# Tuning a Helical Minibinder Against a WYL Domain-Containing Protein

The surface covered here is mixed: a greasy helical patch beside a β-sheet face that carries threonines, isoleucines and charged side chains, with a proline-containing loop at its edge. It belongs to a WYL domain-containing protein from Enterococcaceae, and the binder is an 87-residue minibinder. Every structure and every effect on binding described below was computed by a structure prediction model, not measured in a laboratory.

Target sequence: MYELFRFMYAGKEVTFTFRFWGIIEAALDKLPNGKVIKRYEDDSVIIEATAYDTGVIMWLLSQGKNVQVLSPPYFVEKIKLEIESMQKRYTT

Starting binder sequence: NNVTREEVEELLRQLEEVIRQIKEIYEDGKRRGKPIPEPLEHAYEIQVGQGEWYLEALREDPDIYDPAKDALKRLREFRDALREYLA

Predicted structure:
């Protein structure tokens, strides 16, 4: 029970991965516990981070095309739905 | 990174096994009518989602071995806590 409680409180937070084409130091400053887990030849990276779900989505959206959320699936879907809603504002 | 092919293959197997165990424990608990509060369902979605991502990512790129090994440790901790709760 005590051990599972630790995981259940983290449930308001999300541990997620994203590919990032922006300034790495800016992402690491924004995201406590953020760590680079892979680097690509184009200088992009994959970062794993933990943050509060609602707040971090606002930052991720602010990065525009420089972010691709990769996991977990529910969080990928959440940001995709927001992007789709934004796109609909511009289609005629 | 000086990680051997054998080490990567072993970690892949360990990741597959722990994810399978977590799913089995969770689904068995549901079949037995154990209470699954929303925070537990959320934790399960995060743990399995991250685990499956690392499993596939490691298959494609051995250079994520160390982060994947850290993920395995967290998954095992979650599995053990989940097993105790749903026992």
């Amino acid at each position: 029970m005590y051990e599972l409680f630790r995981f259940m409180y983290a449930g308001k937070e999300v541990t997620f991965t994203f590919r990032f084409w922006g300034i790495i130091e800016a992402a690491l400053d924004k995201l406590p516990n953020g760590k680079v887990i892979k680097r690509y030849e184009d200088d992009s990276v994959i970062i794993e981070a933990t943050a509060y779900d609602t707040g971090v989505i606002m930052w991720l959206l602010s990065q525009g095309k420089n972010v691709q959320v990769l996991s977990p699936p529910y969080f990928v879907e959440k940001i995709k739905l927001e992007i789709e809603s934004m796109q609909k504002r511009y289609t005629t | 990174n000086n990680v051997t092919r054998e080490e990567v293959e072993e970690l892949l197997r360990q990741l597959e096994e722990v994810i399978r165990q977590i799913k089995e424990i969770y689904e068995d608990g549901k079949r037995r009518g154990k209470p699954i509060p929303e925070p537990l369902e959320h934790a399960y979605e995060i743990q399995v989602g991250q685990g499956e991502w690392y499993l596939e990512a490691l298959r494609e790129d051995p250079d994520i071995y160390d982060p994947a090994k850290d993920a395995l440790k967290r998954l095992r901790e979650f599995r053990d806590a989940l097993r105790e709760y749903l026992a």

The binder's second and third helices made the modelled contacts. In the second, Leu40 and Ala43 met the target's helical residues Leu4, Phe7 and Met8, while Gln50, Trp53 and Tyr54 lay over its strands. In the third, Ile64 and Pro67 met the sheet, and Phe78, Ala81 and Tyr85 returned to the helical patch. Each design changed one residue of the template, the best design so far.

## Tyr54→Glu

Binder Tyr54, at the end of the second helix, packed on target Ile37 and Glu48 and hydrogen-bonded to Glu48. The mutation put an acid there. The modelled interaction got much weaker, and the template stayed as it was. The model no longer placed the complex with confidence, so no new contacts can be read. A likely reason is that a negative charge replaced an aromatic ring beside an acidic target residue.

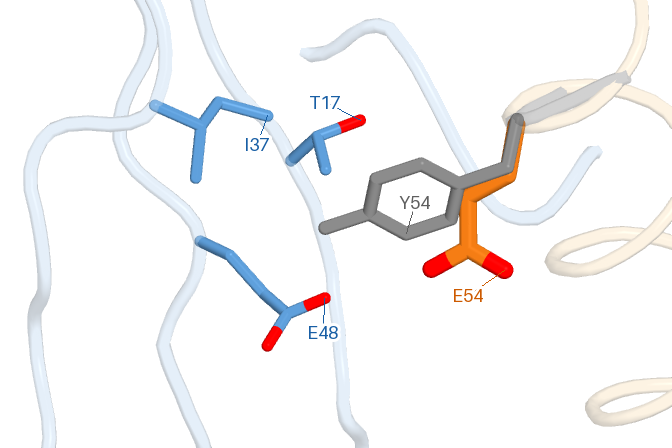
Tyr54→Glu near target Thr17, Ile37 and Glu48, with the old side chain in gray, the new one in orange and the target's residues in blue. The close-ups each come from a single predicted structure, whose polar contacts are dashed; a bond that most other predictions lack is treated as absent in the text.

## Glu84→Leu

Glu84, late in the binder's third helix, had only a marginal contact with target Met1. Leucine exchanged its charge for a greasy side chain. The strength of the modelled interaction hardly moved, and the template was kept. Leu84 found no lasting contact on the target, which fits a position at the rim where neither side chain had much to hold.

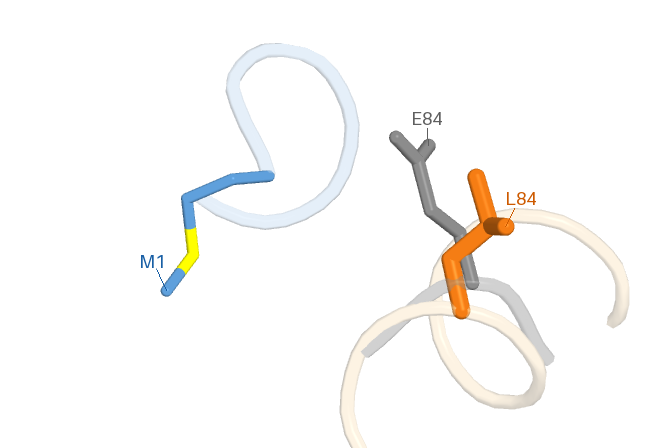
Glu84→Leu near target Met1.

## Trp53→Thr

Trp53 spread over more of the target than any other binder residue, touching Thr17, Ile37, Ile46, Leu70 and Ser71. The mutation replaced its large aromatic side chain with a small one. The modelled interaction became far weaker, so the template was unchanged. The predicted placement lost its confidence too. Threonine is probably too small to fill the space that tryptophan had occupied.

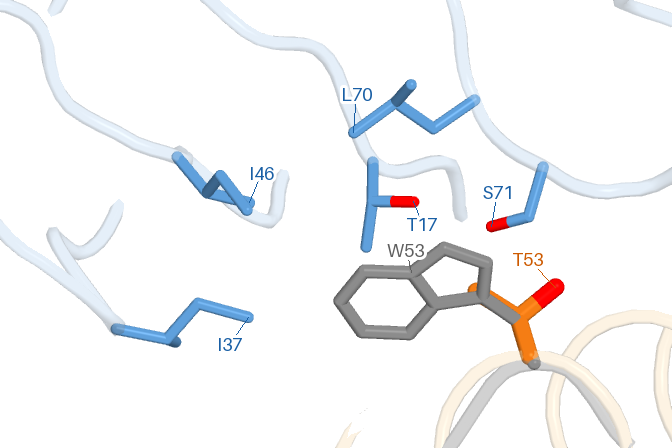
Trp53→Thr near target Thr17, Ile37, Ile46, Leu70 and Ser71.

## His42→Glu

On the second helix, His42 lay against target Gly11 and Tyr74. Glutamate brought a negative charge and removed the ring. This weakened the modelled interaction, and the template carried on without it. Glu42 held no stable contact, although binder Gln50 gained a hydrogen bond to the backbone of target Thr15. The loss of an aromatic partner for Tyr74 may explain the result.

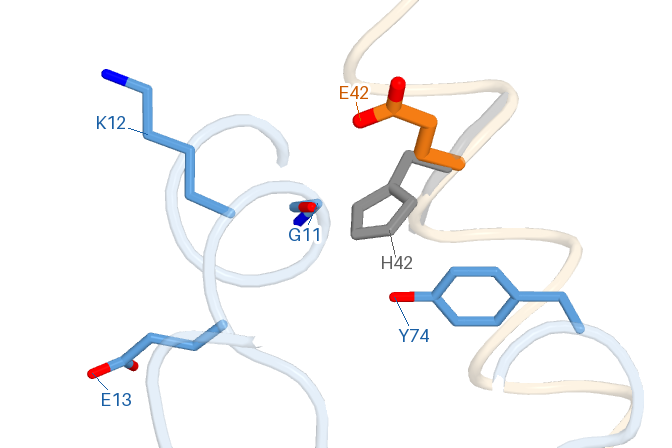
His42→Glu near target Gly11, Lys12, Glu13 and Tyr74.

## Ile46→Leu

Ile46 sat in the middle of the second helix and packed on target Val14. Leucine is equally greasy and the same size, but branches differently. The modelled interaction weakened, and the template kept its isoleucine. The model was not sure how this complex fits together, so the contacts offer no explanation. Side-chain shape may matter here, but that is only a guess.

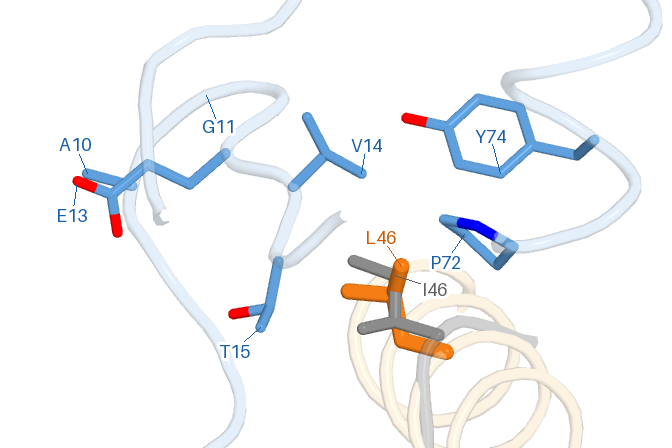
Ile46→Leu near target Ala10, Gly11, Glu13, Val14, Thr15, Pro72 and Tyr74.

## Ile64→Ala

Ile64, near the start of the third helix, rested on the side chain of target Lys38. Alanine cut it back to a single methyl group. The modelled interaction dropped sharply in strength, and the mutation was not carried forward. Confidence in the predicted pose went with it. The simplest inference is that alanine left too little greasy surface at this spot.

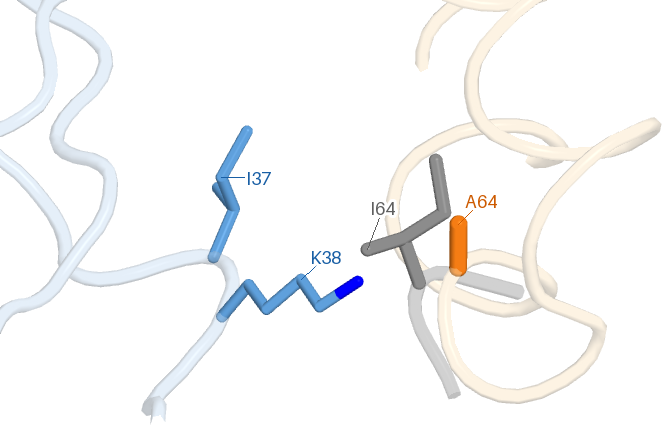
Ile64→Ala near target Ile37 and Lys38.

## Gly49→Pro

Gly49, on the second helix, only grazed target Ser71, Pro72 and Pro73. Proline added bulk and a rigid ring. The modelled interaction was weaker, and glycine remained in the template. No trustworthy pose emerged from which to read contacts. Proline fits poorly within a helix, so it may have disturbed the binder itself as well as its fit to the target.

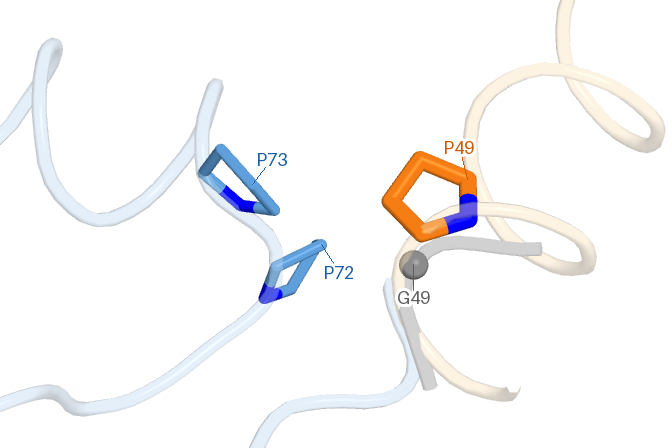
Gly49→Pro near target Pro72 and Pro73.

## Ile64→Phe

This design returned to Ile64, which packed on target Lys38, and enlarged it to an aromatic side chain. The modelled interaction got stronger, and Phe64 entered the template. The ring still packed on Lys38 and now reached target Ile46 as well, while the neighboring binder residue Asp63 formed a salt bridge with Lys38. Together with the alanine result, this suggests that the site rewards greasy bulk.

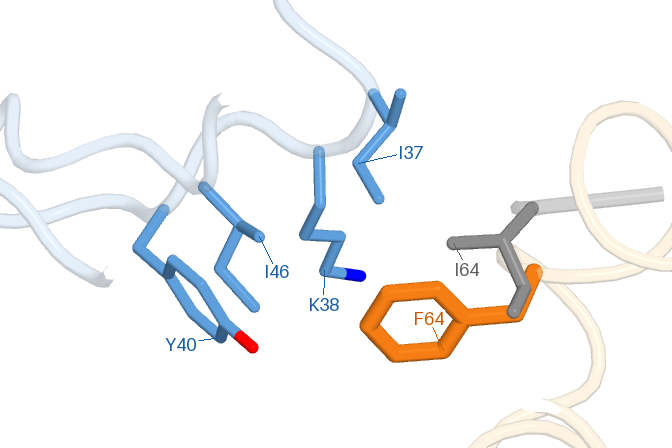
Ile64→Phe near target Ile37, Lys38, Tyr40 and Ile46.

## Gly49→Glu

Here Gly49, still only grazing the loop at target Ser71, Pro72 and Pro73, became a longer, charged residue. The modelled interaction weakened greatly, and the template was left alone. Glu49 did pack on Pro73, and Gln50 gained a hydrogen bond to the backbone of Thr15. However, Gln50 shifted its packing from Thr15 to Pro72, and His42 lost a hydrogen bond to the backbone of Glu13. As with proline, added bulk at this position was probably hard to accommodate.

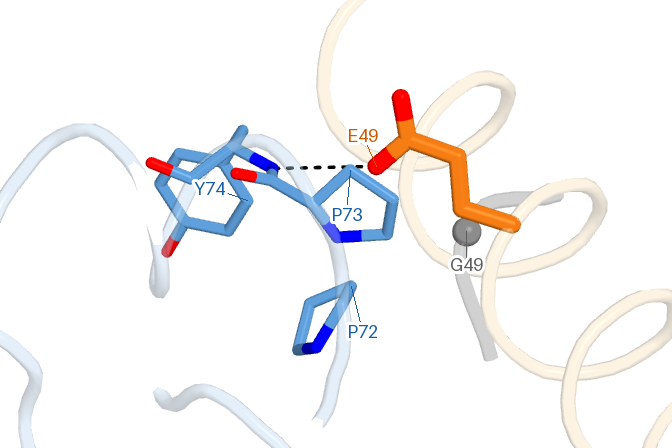
Gly49→Glu near target Pro72, Pro73 and Tyr74.

## Ile46→Asn

Ile46, packed on target Val14, was changed again, this time to a polar residue. The modelled interaction gained strength, and Asn46 joined the template. Its side chain hydrogen-bonded to the backbone of target Thr15, and binder Glu45 came to pack on Tyr74. An amide can pair with exposed backbone where isoleucine cannot, which is a plausible source of the gain.

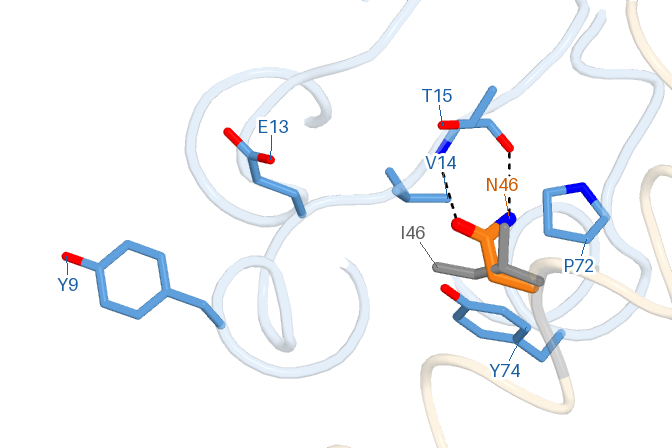
Ile46→Asn near target Tyr9, Glu13, Val14, Thr15, Pro72 and Tyr74.

## Asp61→Pro

Asp61, in the loop before the third helix, formed a salt bridge with target Lys38. Proline removed the charge. The modelled interaction lost strength, and Asp61 stayed in the template. Pro61 made no lasting contact, and Trp53 no longer packed on Ile46. Losing an acid opposite a lysine is the likeliest cause.

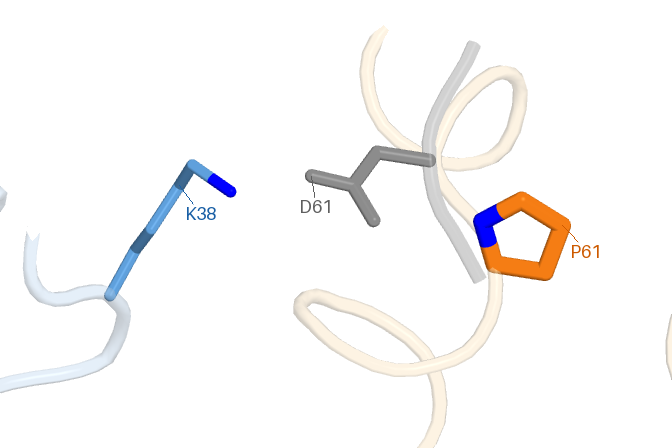
Asp61→Pro near target Lys38.

## Asn46→Tyr

The new Asn46, hydrogen-bonded to the backbone of target Thr15, was replaced by a large aromatic residue that also carries a polar group. The modelled interaction became much weaker, and the template held on to asparagine. Tyr46 kept the hydrogen bond and packed on Thr15, Pro72 and Tyr74. In exchange, Glu45 lost Tyr74, Gln50 lost its packing on Thr15, and Trp53 lost Ile37. The ring was probably too large for its surroundings, and the hydrogen bond alone was not enough.

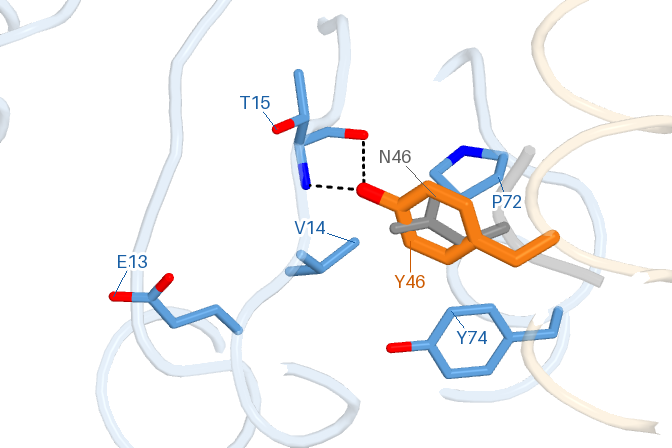
Asn46→Tyr near target Glu13, Val14, Thr15, Pro72 and Tyr74.

## Gln50→Tyr

Gln50 packed on target Thr15 and Phe16 and hydrogen-bonded to both Ser71 and the backbone of Thr15. Tyrosine offered a ring in place of the amide. The modelled interaction fell away steeply, and the template did not change. Tyr50 packed on Thr15 and Glu48 but made neither hydrogen bond. Those lost polar contacts probably outweighed the added surface.

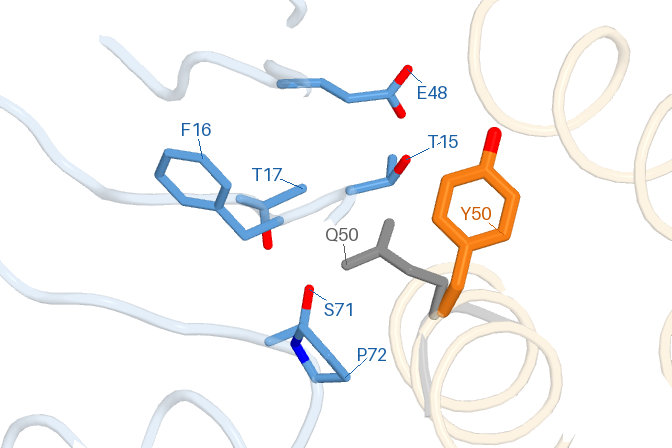
Gln50→Tyr near target Thr15, Phe16, Thr17, Glu48, Ser71 and Pro72.

## Glu77→Phe

Glu77, on the third helix, formed a salt bridge with target Arg6. Phenylalanine gave up that charge for a greasy ring. The modelled interaction came out at about the same strength, and the template kept glutamate. Phe77 settled into no stable contact. The salt bridge may therefore have contributed little in the model.

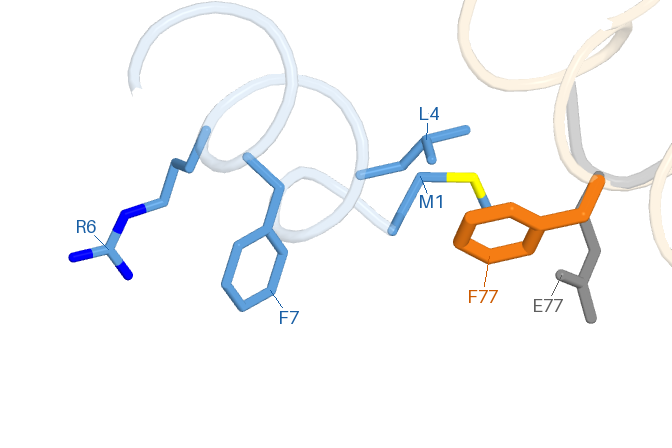
Glu77→Phe near target Met1, Leu4, Arg6 and Phe7.

## Tyr54→Gly

Tyr54, packed on target Ile37 and Glu48 and hydrogen-bonded to Glu48, was this time stripped of its side chain altogether. The modelled interaction weakened, and tyrosine stayed in the template. Gly54 had no steady contact. Gln50 picked up a hydrogen bond to Thr17 and packed on Ser71, evidently without making up the difference. The missing ring and its hydrogen bond are the probable reason.

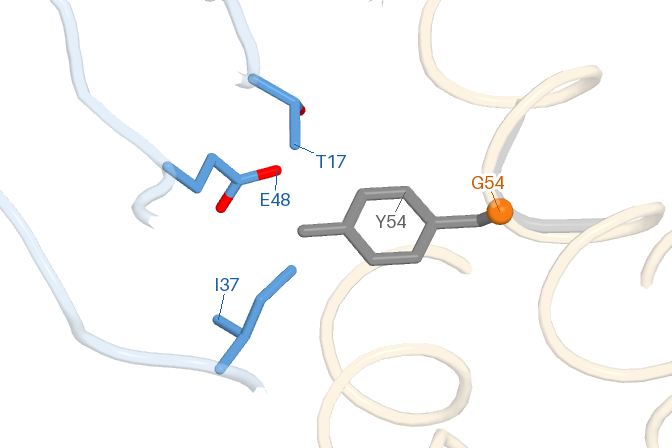
Tyr54→Gly near target Thr17, Ile37 and Glu48.

## Ala81→Pro

Ala81 packed on target Glu3 and Leu4 from the third helix. The mutation introduced proline, a poor fit for the middle of most helices. The modelled interaction was essentially unchanged, and alanine was retained. Pro81 touched the same two residues, while nearby Glu84 lost a hydrogen bond to the backbone of Met1. That bond, at the rim, seems to have counted for little.

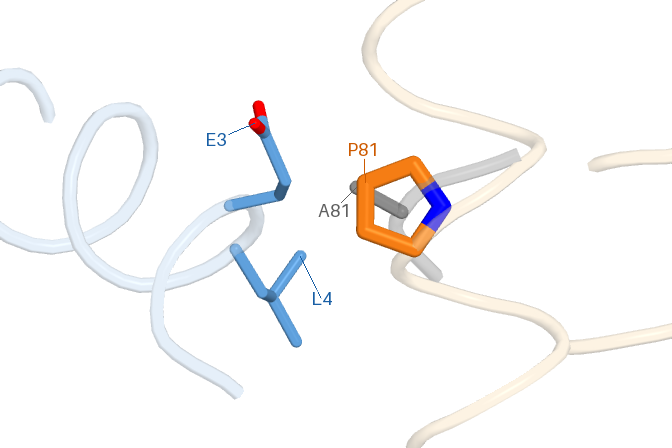
Ala81→Pro near target Glu3 and Leu4.

## Arg74→Lys

Arg74, on the third helix, formed a salt bridge with target Glu48 but also lay close to Lys35, which has the same charge. Lysine preserved the positive charge on a different side chain. The modelled interaction strengthened, and Lys74 was taken into the template. The listed contacts were the same as before, both the salt bridge and the nearby like charge, so they do not explain the gain.

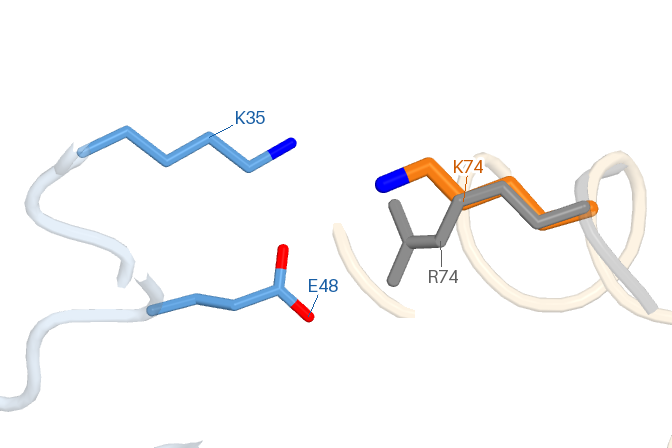
Arg74→Lys near target Lys35 and Glu48.

## The best design

The last template was the best overall. It combined Ile64→Phe/Ile46→Asn/Arg74→Lys, and its modelled interaction was far stronger than that of the starting design, with a confidently predicted interface.

Final binder sequence: NNVTREEVEELLRQLEEVIRQIKEIYEDGKRRGKPIPEPLEHAYENQVGQGEWYLEALREDPDFYDPAKDALKKLREFRDALREYLA

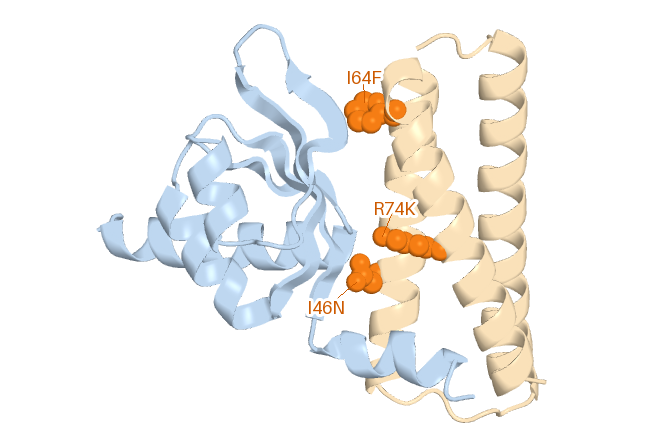
The whole final complex, with the target in pale blue, the binder in pale orange and the side chains that differ from the start as orange spheres.

## What this target wants from a binder

The predictions favor large aromatic side chains over the target's sheet. Trp53 and Tyr54 both appear essential, since each replacement tried there weakened the modelled interaction. Position 64 favors greasy bulk, with phenylalanine ahead of isoleucine and alanine far behind.

Next to the Thr15 strand, the predictions favor compact polar side chains: asparagine at 46 and glutamine at 50. Tyrosine did badly at both, even where it kept a hydrogen bond. Glycine is the best choice seen at 49, by the proline-containing loop.

Charge should answer charge. An acid at 61 suits target Lys38, and a positive residue at 74 suits Glu48, with lysine preferred over arginine for reasons the contacts do not show. An acid at 54, beside Glu48, is best avoided. Not every salt bridge matters equally, as the one from Glu77 to Arg6 could be lost with little predicted effect.

Histidine was preferred to glutamate at 42, though that test came before the other changes. Positions 81 and 84 tolerated the substitutions tried. Leu40, Ala43, Pro67 and Phe78 also line the modelled interface, but none was mutated, so their importance remains untested.